# Design review: a nanobody against a DUF4312 family protein

Target, a DUF4312 family protein from Bacillota (possibly one domain of it): MYKELKHTLSLRGTGESKERAFNDVFSQIKPLVAKTFSNIVLQIEPQEVEVVSAIETSYTEKFLGILFPRKRIRYDIAVNITVRLRMIDMTEIQFEKRNEELSTVQRVLRMQ

Starting binder, a 120-residue nanobody: DVQLVESGGGLVQAGGSLGLSCAASGTNSFTLRVGWYRQAPGKQREMVATSWFGFPPKYADSAKGRFTISRDNAKNTVYLQMNSLKPEDTAVYYCNYLLSLPAGYLEDYWGQGTQVTVSS

The two are predicted to dock like this:
């Protein structure tokens, strides 16, 4: 029923500041955990972060195609994040099986 | 060089309040996690509060409801507000920063510690 486990996620993030790049990574954790596990997730707690790559890219952006060039900076990170998950394992919940039968008349009426 | 300067420690009566601060200087590195730890005489250092960037803080059971960690990223400063202090909170309090260094390295930095003494 209740279980705890550690799970490592490999995520990539990008942003115009280091803060935004890390926020981009962290915002993906909850959706990814929900997609990966069929369990009800009660809590996600970060334990460790390993930065696999961190790249600062400078480029020039031109307004109107050729005018008013601007220097822009992009940060791209790839990280492995270890989280502790506290969950309810729904596969261990036993549901009482019930069968509701409709009369022949009821089935015909619903088919129409 | 990264320097952590704790302040705000001192002597306080039981039931009182105290605010600690820890300012980091000598770095432009992004702070990924901050924390407060404490060590009473003859005991092991223990976590009091930690906060990963983008996540709610985590507290030791002994601190929940009484202590609040906060951070000001613009000033690169972390705070610990301690309320309803008890004599068993007497310890040296250490701040901790986990910094994202150039080339993607992560490194922990520790303050020198500040003494908090709670008299009965």
């Amino acid at each position: 029923m209740y279980k705890e486990l550690k799970h490592t996620l490999s995520l990539r993030g990008t942003g115009e500041s280091k803060e935004r790049a890390f926020n981009d990574v962290f915002s993906q954790i909850k959706p990814l955990v929900a997609k990966t596990f069929s369990n009800i997730v009660l809590q996600i707690e970060p334990q460790e972060v390993e930065v696999v790559s961190a790249i600062e890219t400078s480029y020039t952006e031109k307004f109107l195609g050729i005018l008013f060039p601007r220097k822009r900076i992009r940060y791209d990170i790839a990280v492995n994040i270890t989280v502790r998950l506290r969950m309810i394992d729904m596969t261990e919940i036993q549901f009482e099986k019930r069968n509701e039968e409709l009369s022949t008349v009821q089935r015909v009426l619903r088919m129409q | 060089d990264v320097q952590l300067v704790e302040s705000g420690g001192g002597l306080v009566q039981a039931g009182g309040s105290l605010g600690l601060s820890c300012a980091a200087s000598g770095t432009n590195s992004f702070t990924l996690r901050v924390g407060w730890y404490r060590q009473a005489p003859g005991k092991q250092r223990e976590m009091v509060a930690t906060s990963w960037f983008g996540f709610p803080p985590k507290y030791a059971d002994s601190a929940k409801g009484r202590f609040t960690i906060s951070r000001d990223n613009a000033k690169n400063t972390v705070y610990l507000q301690m309320n309803s202090l008890k004599p068993e909170d007497t310890a040296v309090y250490y701040c901790n920063y986990l910094l994202s260094l150039p080339a993607g390295y992560l490194e922990d930095y520790w303050g020198q510690g500040t003494q908090v003494t709670v008299s009965s």

Numbering runs sequentially along each chain, without an antibody scheme. All structures here were computed, and each effect on binding reflects how a predictive model rated the interface, with nothing measured.

The site joined a helical face of the target, including Glu19, Phe22, Asn23, Phe26 and Ile29, to a strand running from Ile44 to Ala54. The binder met it with Phe30 and Leu32 of CDR1, Trp52, Phe53, Phe55 and Lys58 of CDR2, and Leu106 of CDR3. Each candidate was made from the best design so far, called the parent. Changes were always in the binder, and the contact partners named belong to the target.

## Phenylalanine 53 to tryptophan, serine 100 to tyrosine

The binder's Phe53 lay against the target's Asn23 and Phe26, while Ser100 only grazed Phe22. This candidate ranked lower than the starting design. It gave no reliable pose, so contacts could not show whether either larger side chain, or their combination, was responsible.

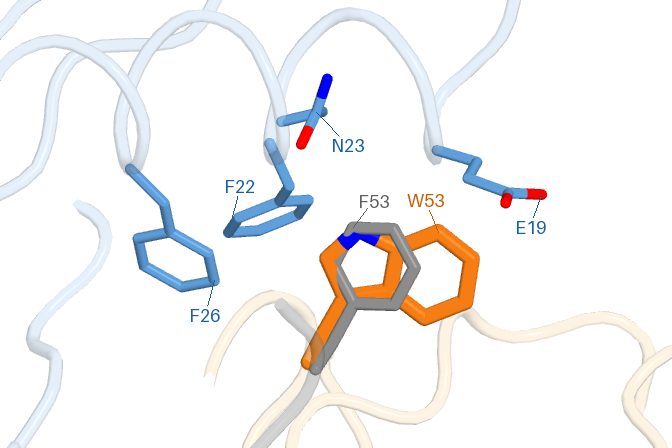
Phenylalanine 53 to tryptophan, laid onto the parent's pose near Glu19, Phe22, Asn23 and Phe26, with the old side chain gray, the new one orange and target residues blue. Dashes in these pictures mark polar contacts in a single prediction; some don't hold up in repeat predictions, and the text doesn't count them.

## Lysine 58 to threonine, leucine 106 to alanine, aspartate 108 to glutamate

Lys58 formed a salt bridge with the target's Glu45 but also sat near the like-charged Arg84. Leu106 covered Val49 and Val51, and Asp108 had no lasting partner. Predicted affinity fell, and the placement became uncertain. Alanine may have left the two valines uncovered, although no change was isolated.

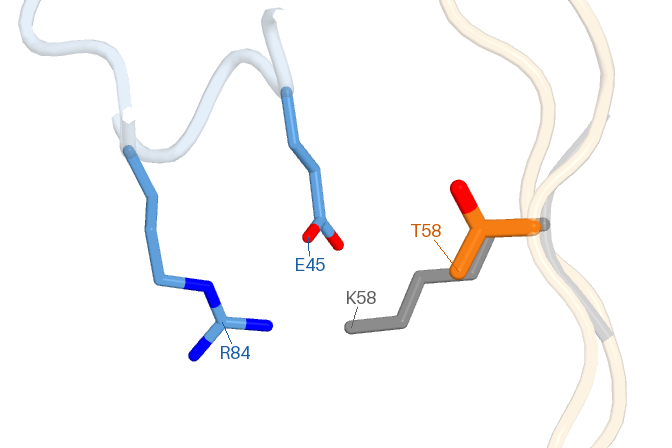
Lysine 58 to threonine, with the target's Glu45 and Arg84.

## Tryptophan 52 to tyrosine

Trp52 hydrogen-bonded to the backbone of the target's Pro46 and rested on Pro46, Gln47 and Val49. With this single change, the binder was predicted to bind more weakly. No dependable pose emerged. Tyrosine has a smaller ring and a differently placed donor, so it probably could not supply both the packing and the bond.

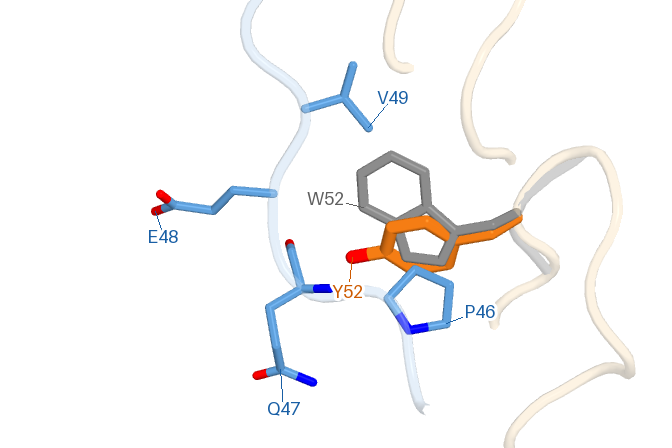
Tryptophan 52 to tyrosine on the parent's pose, beside the target's Pro46, Gln47, Glu48 and Val49.

## Lysine 58 to threonine, serine 100 to tyrosine

Lys58 sat between the target's Glu45 and Arg84, and Ser100 scarcely reached Phe22. Computed binding went up, and this candidate became the parent.

Thr58 still touched Glu45, losing both the salt bridge and the repulsion from Arg84. Tyr100 packed against Lys18 and Phe22, while the binder's Lys64 came near the like-charged Arg86. Added aromatic packing and relief from Arg84 may both have helped. Each change had appeared in a lower-ranked candidate, so the accompanying changes evidently mattered.

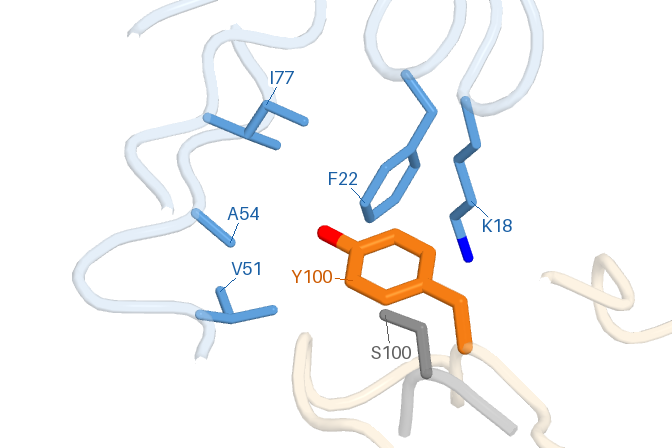
Serine 100 to tyrosine, with the target's Lys18, Phe22, Val51, Ala54 and Ile77.

## Leucine 32 to phenylalanine, glycine 104 to alanine

Leu32 sat against the target's Phe22, Phe26 and Val49, and Gly104 brushed Val51 and Ala54. The candidate was inferior by the score. Phe32 kept the same partners, Ala104 made no lasting contact, the binder's Phe55 reached Ile44, and its Lys64 left Arg86. These contacts did not explain the decline.

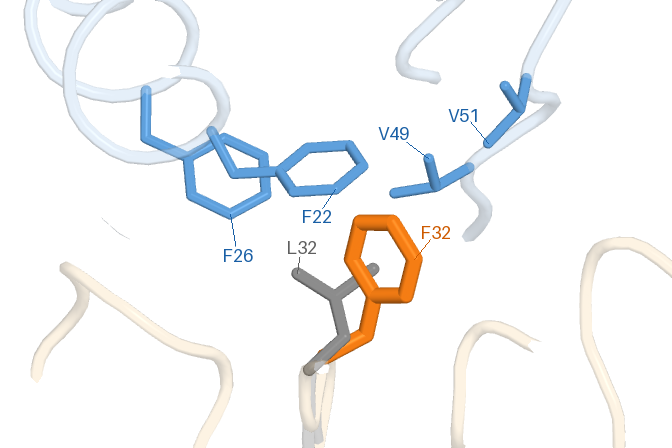
Leucine 32 to phenylalanine, among the target's Phe22, Phe26, Val49 and Val51.

## Phenylalanine 30 to glycine, tryptophan 52 to lysine, tyrosine 100 to alanine

Phe30 covered the target's Glu19 and Phe22, Trp52 lay along Pro46 to Val49, and Tyr100 met Lys18 and Phe22. Predicted affinity fell steeply, with no trustworthy pose. Removing three aromatic rings probably stripped away much of the nonpolar interface.

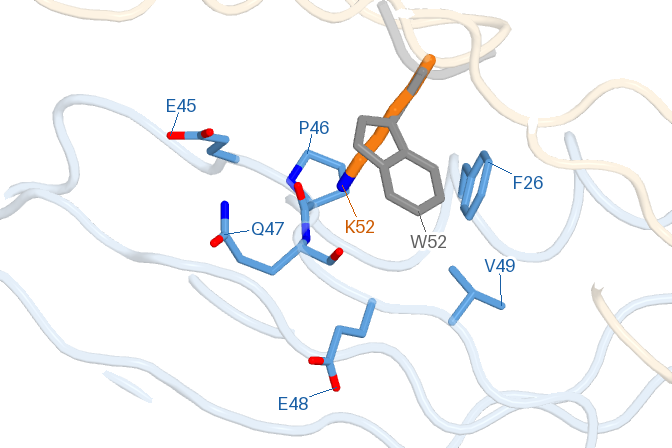
Tryptophan 52 to lysine on the parent's pose, near the target's Phe26 and Glu45 through Val49.

## Phenylalanine 55 to tyrosine, leucine 101 to glycine, leucine 106 to lysine

Phe55 nestled among the target's Phe26, Ile29 and Pro46, Leu101 grazed Lys18, and Leu106 rested on Val49 and Val51. This candidate ranked far lower and could not be placed reliably. A hydroxyl and a charge may have been costly on these nonpolar patches, and glycine may have loosened CDR3.

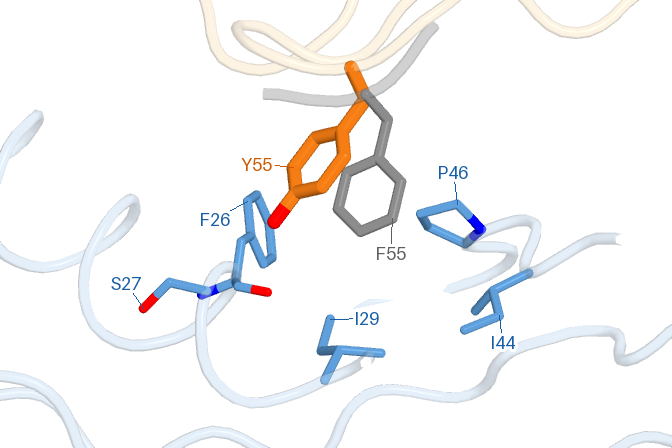
Phenylalanine 55 to tyrosine on the parent's pose, with the target's Phe26, Ser27, Ile29, Ile44 and Pro46.

## Threonine 58 to lysine, tyrosine 100 to leucine, leucine 106 to isoleucine

Thr58 touched the target's Glu45, Tyr100 touched Lys18 and Phe22, and Leu106 touched Val49 and Val51. Computed binding went down sharply, leaving the pose unresolved. The candidate undid both earlier changes in character, restoring the charge at 58 and removing the ring at 100, though isoleucine could also have contributed.

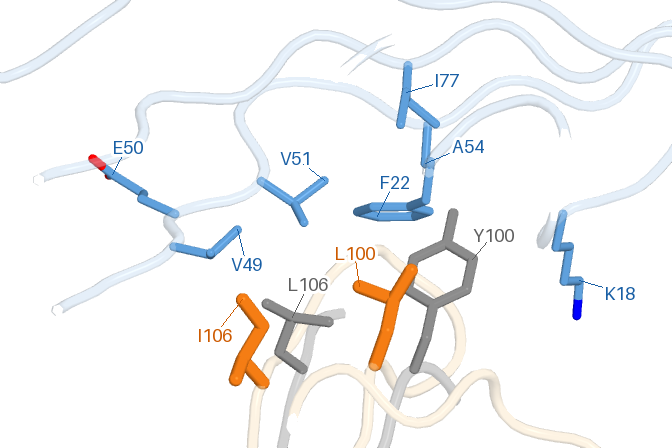
Tyrosine 100 to leucine and leucine 106 to isoleucine, with the target's Lys18, Phe22, Val49, Glu50, Val51, Ala54 and Ile77.

## Leucine 32 to isoleucine, glycine 104 to valine

Leu32 bridged the target's Phe22, Phe26 and Val49, while Gly104 skimmed Val51 and Ala54. Predicted affinity was about unchanged, and the parent was kept. The binder took a different pose, with Ile32 on Phe26 and Pro46 and Val104 just reaching the target's Lys30. The tie therefore said little about how these side chains suited the original arrangement.

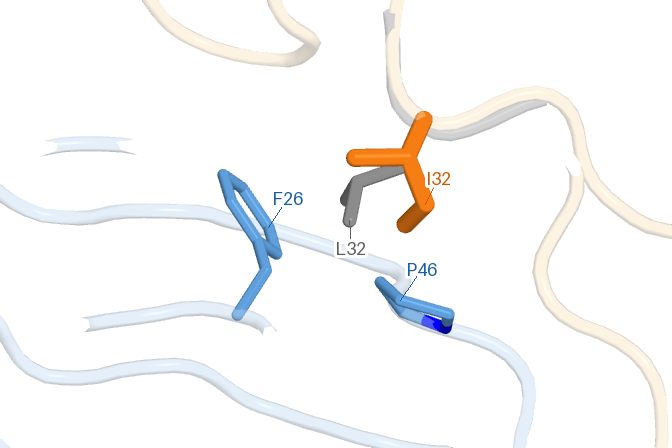
Leucine 32 to isoleucine, with the parent laid onto the new pose beside the target's Phe26 and Pro46.

## Tryptophan 52 to methionine, phenylalanine 53 to lysine, threonine 58 to histidine

In CDR2, Trp52 held the target's strand at Pro46, Phe53 lay on Glu19, Asn23 and Phe26, and Thr58 met Glu45. The candidate was predicted to bind more weakly, and its position was uncertain. Methionine cannot donate tryptophan's hydrogen bond, and lysine offers Phe26 no ring, so either may have contributed.

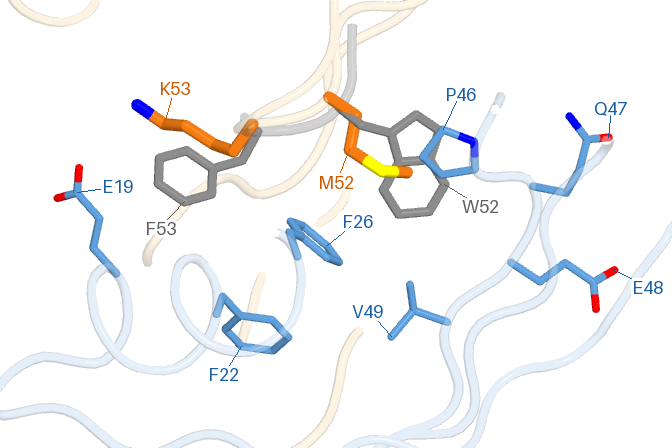
Tryptophan 52 to methionine and phenylalanine 53 to lysine on the parent's pose, with the target's Glu19, Phe22, Phe26 and Pro46 through Val49.

## Phenylalanine 30 to arginine, tryptophan 52 to tyrosine, phenylalanine 55 to tryptophan

Phe30 contacted the target's Glu19 and Phe22, Trp52 bonded to the Pro46 backbone, and Phe55 contacted Phe26, Ile29 and Pro46. The result was far inferior by the score, without a credible pose. Tyr52 had already ranked lower alone, and any attraction between arginine and Glu19 failed to compensate.

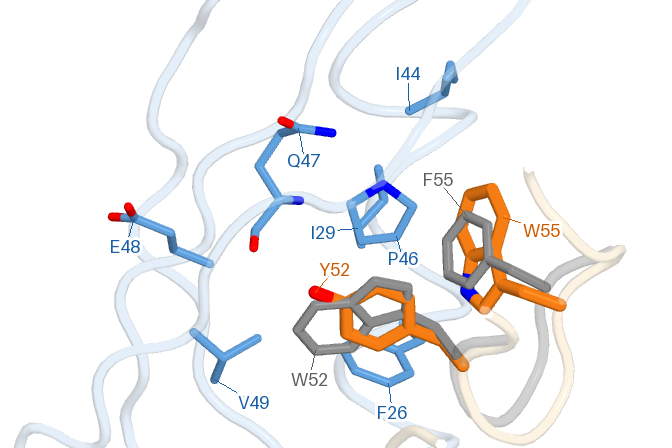
Tryptophan 52 to tyrosine and phenylalanine 55 to tryptophan on the parent's pose, with the target's Phe26, Ile29, Ile44 and Pro46 through Val49.

## Phenylalanine 53 to histidine, phenylalanine 55 to tryptophan, leucine 106 to tyrosine

Phe53 and Phe55 shared the target's Phe26, and Leu106 lay on Val49 and Val51. Predicted affinity dropped far below the parent's, and no pose was well supported. Histidine may have been too polar, or the larger rings at 55 and 106 too bulky.

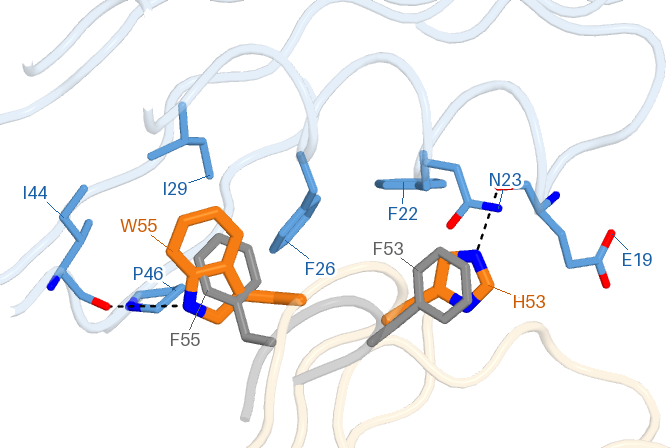
Phenylalanine 55 to tryptophan and phenylalanine 53 to histidine, with the target's Glu19, Phe22, Asn23, Phe26, Ile29, Ile44 and Pro46.

## Phenylalanine 30 to tyrosine, leucine 32 to valine, leucine 101 to isoleucine

Phe30 and Leu32 both pressed on the target's Phe22, with Leu32 also reaching Phe26 and Val49, while Leu101 brushed Lys18. Though chemically conservative, this candidate ranked far lower and lacked a reliable pose. Valine may have been too short, or the added hydroxyl poorly accommodated.

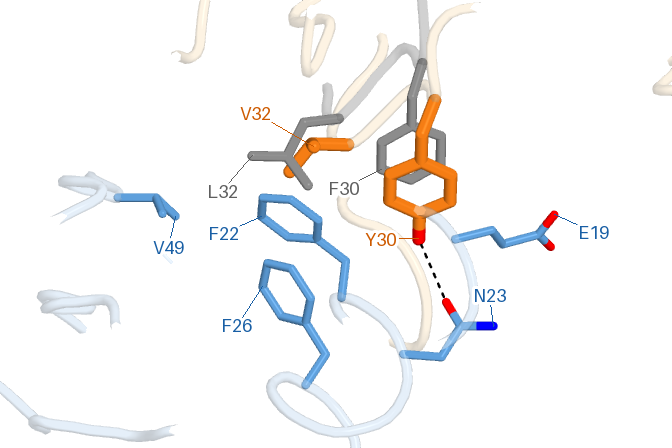
Phenylalanine 30 to tyrosine and leucine 32 to valine, with the target's Glu19, Phe22, Asn23, Phe26 and Val49.

## Leucine 32 to phenylalanine, phenylalanine 53 to tryptophan, leucine 106 to valine

Leu32 touched the target's Phe22, Phe26 and Val49, Phe53 touched Glu19, Asn23 and Phe26, and Leu106 touched Val49 and Val51. The candidate was predicted to bind more tightly and became the parent.

Phe32 kept leucine's partners, Trp53 hydrogen-bonded to Asn23 while staying on Phe26, and Val106 only skimmed the valines. Elsewhere in the binder, Trp52 gained Phe26, Phe55 gained Ile44, Tyr100 lost Lys18, and Lys64 moved away from Arg86. Phe32 and Trp53 had each appeared in a lower-ranked candidate, so the combination probably mattered. The smaller residue at 106 perhaps let the larger rings settle.

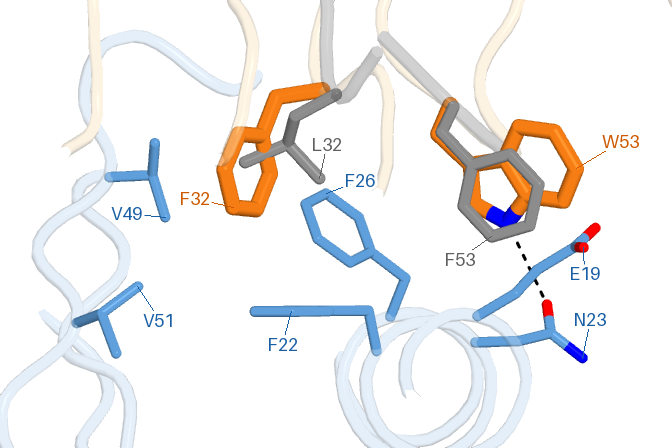
Leucine 32 to phenylalanine and phenylalanine 53 to tryptophan, with the target's Glu19, Phe22, Asn23, Phe26, Val49 and Val51.

## Phenylalanine 32 to lysine, phenylalanine 55 to proline, tyrosine 100 to leucine

Phe32 lay on the target's Phe22, Phe26 and Val49. Phe55 spanned Phe26, Ile29, Lys30, Ile44 and Pro46, and Tyr100 met Phe22 and Val51. Computed binding fell a long way, with no settled pose. Likely costs included a charge in the nonpolar center, a constrained CDR2 backbone and lost aromatic surface.

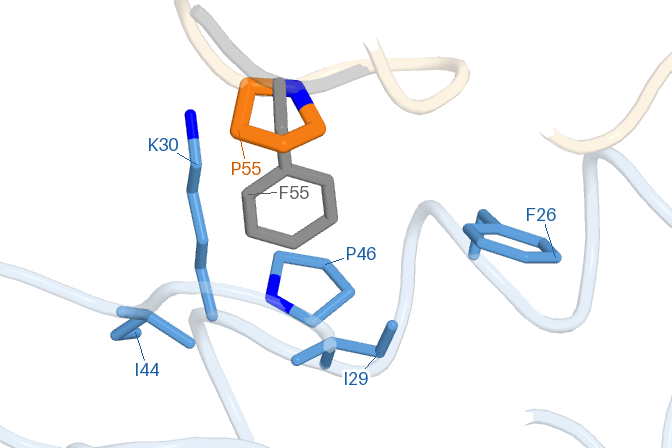
Phenylalanine 55 to proline on the parent's pose, with the target's Phe26, Ile29, Lys30, Ile44 and Pro46.

## Glycine 104 to alanine

In this parent, Gly104 had no lasting contact with the target. The candidate was superior by the score and was carried forward.

Ala104 made no steady contact either, but the binder's Tyr100 gained Ala54, and its Tyr105 gained Val51 and Ala54. Alanine restricts the backbone more than glycine and may have held CDR3 against the strand. The same change had ranked lower when paired with Phe32 in an earlier parent, so the benefit seemed to depend on its surroundings.

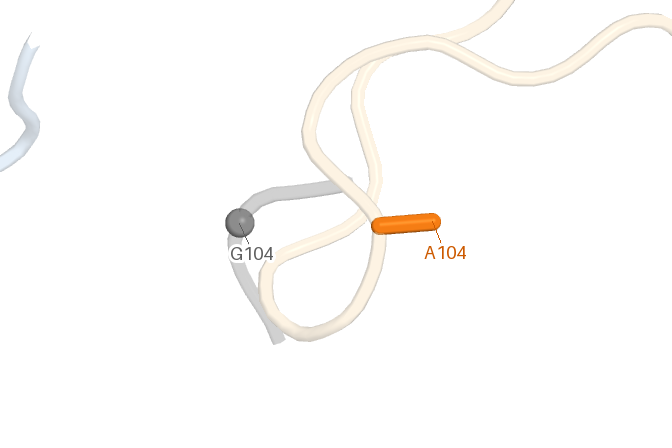
Glycine 104 to alanine, with the parent laid onto the new pose and no target residue close enough to draw.

## Phenylalanine 30 to tyrosine, tryptophan 52 to phenylalanine, tyrosine 100 to glutamate

Phe30 covered the target's Glu19 and Phe22. Trp52 reached Phe26 and the strand, bonding to Pro46, and Tyr100 lay on Phe22, Val51 and Ala54. Predicted affinity fell heavily, and the binder could not be placed with confidence. Phenylalanine lacks tryptophan's donor, and glutamate probably suited that nonpolar patch poorly.

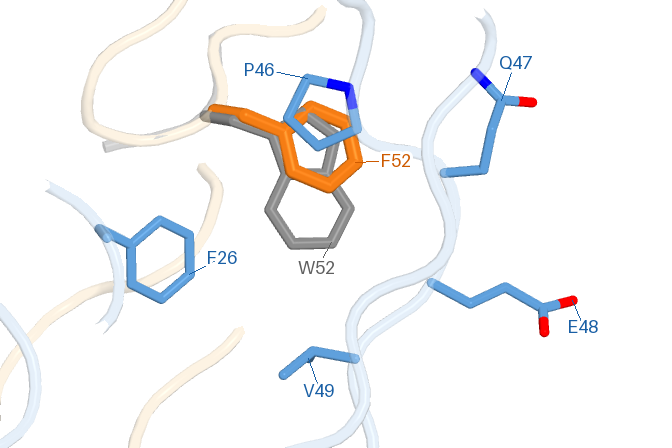
Tryptophan 52 to phenylalanine on the parent's pose, with the target's Phe26 and Pro46 through Val49.

## The final design and what the target wants

The best design overall was the candidate that added Ala104 alone: DVQLVESGGGLVQAGGSLGLSCAASGTNSFTFRVGWYRQAPGKQREMVATSWWGFPPTYADSAKGRFTISRDNAKNTVYLQMNSLKPEDTAVYYCNYLLYLPAAYVEDYWGQGTQVTVSS

It differed from the start at Phe32, Trp53, Thr58, Tyr100, Ala104 and Val106. It ranked far higher than the start, though its predicted interface was only moderately confident.

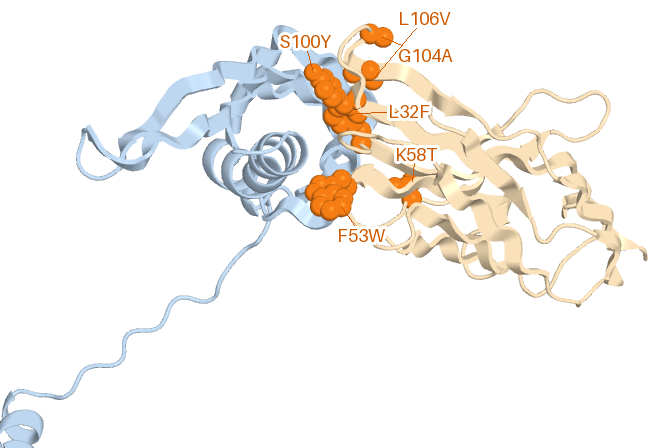
The whole final complex, with the target pale blue, the binder pale orange and side chains that differ from the start as orange spheres.

The predictions favored aromatic cover over the target's Phe22, Phe26, Pro46 and Val49. The binder's Trp52 had the clearest support: it combined broad packing with a hydrogen bond to the Pro46 backbone, and every candidate replacing it ranked lower. Phe30 and Phe32 covered Phe22, Trp53 paired packing on Phe26 with a bond to Asn23, and Phe55 sat by Ile29 and Ile44.

At the edges, the favored design used a small, neutral Thr58, which ended up hydrogen-bonded to Glu45. In CDR3 it laid Tyr100 and Tyr105 over the target's Val51 and Ala54, apparently helped by alanine at 104, with a modest nonpolar Val106 on Val49.

The predictions disfavored candidates that put charges on these nonpolar patches, replaced Phe30 or Phe55, or removed the ring at 100. Most of that evidence came from grouped changes, and several changes in the final design had first appeared in lower-ranked candidates, so the preferences applied most firmly to the combination as a whole.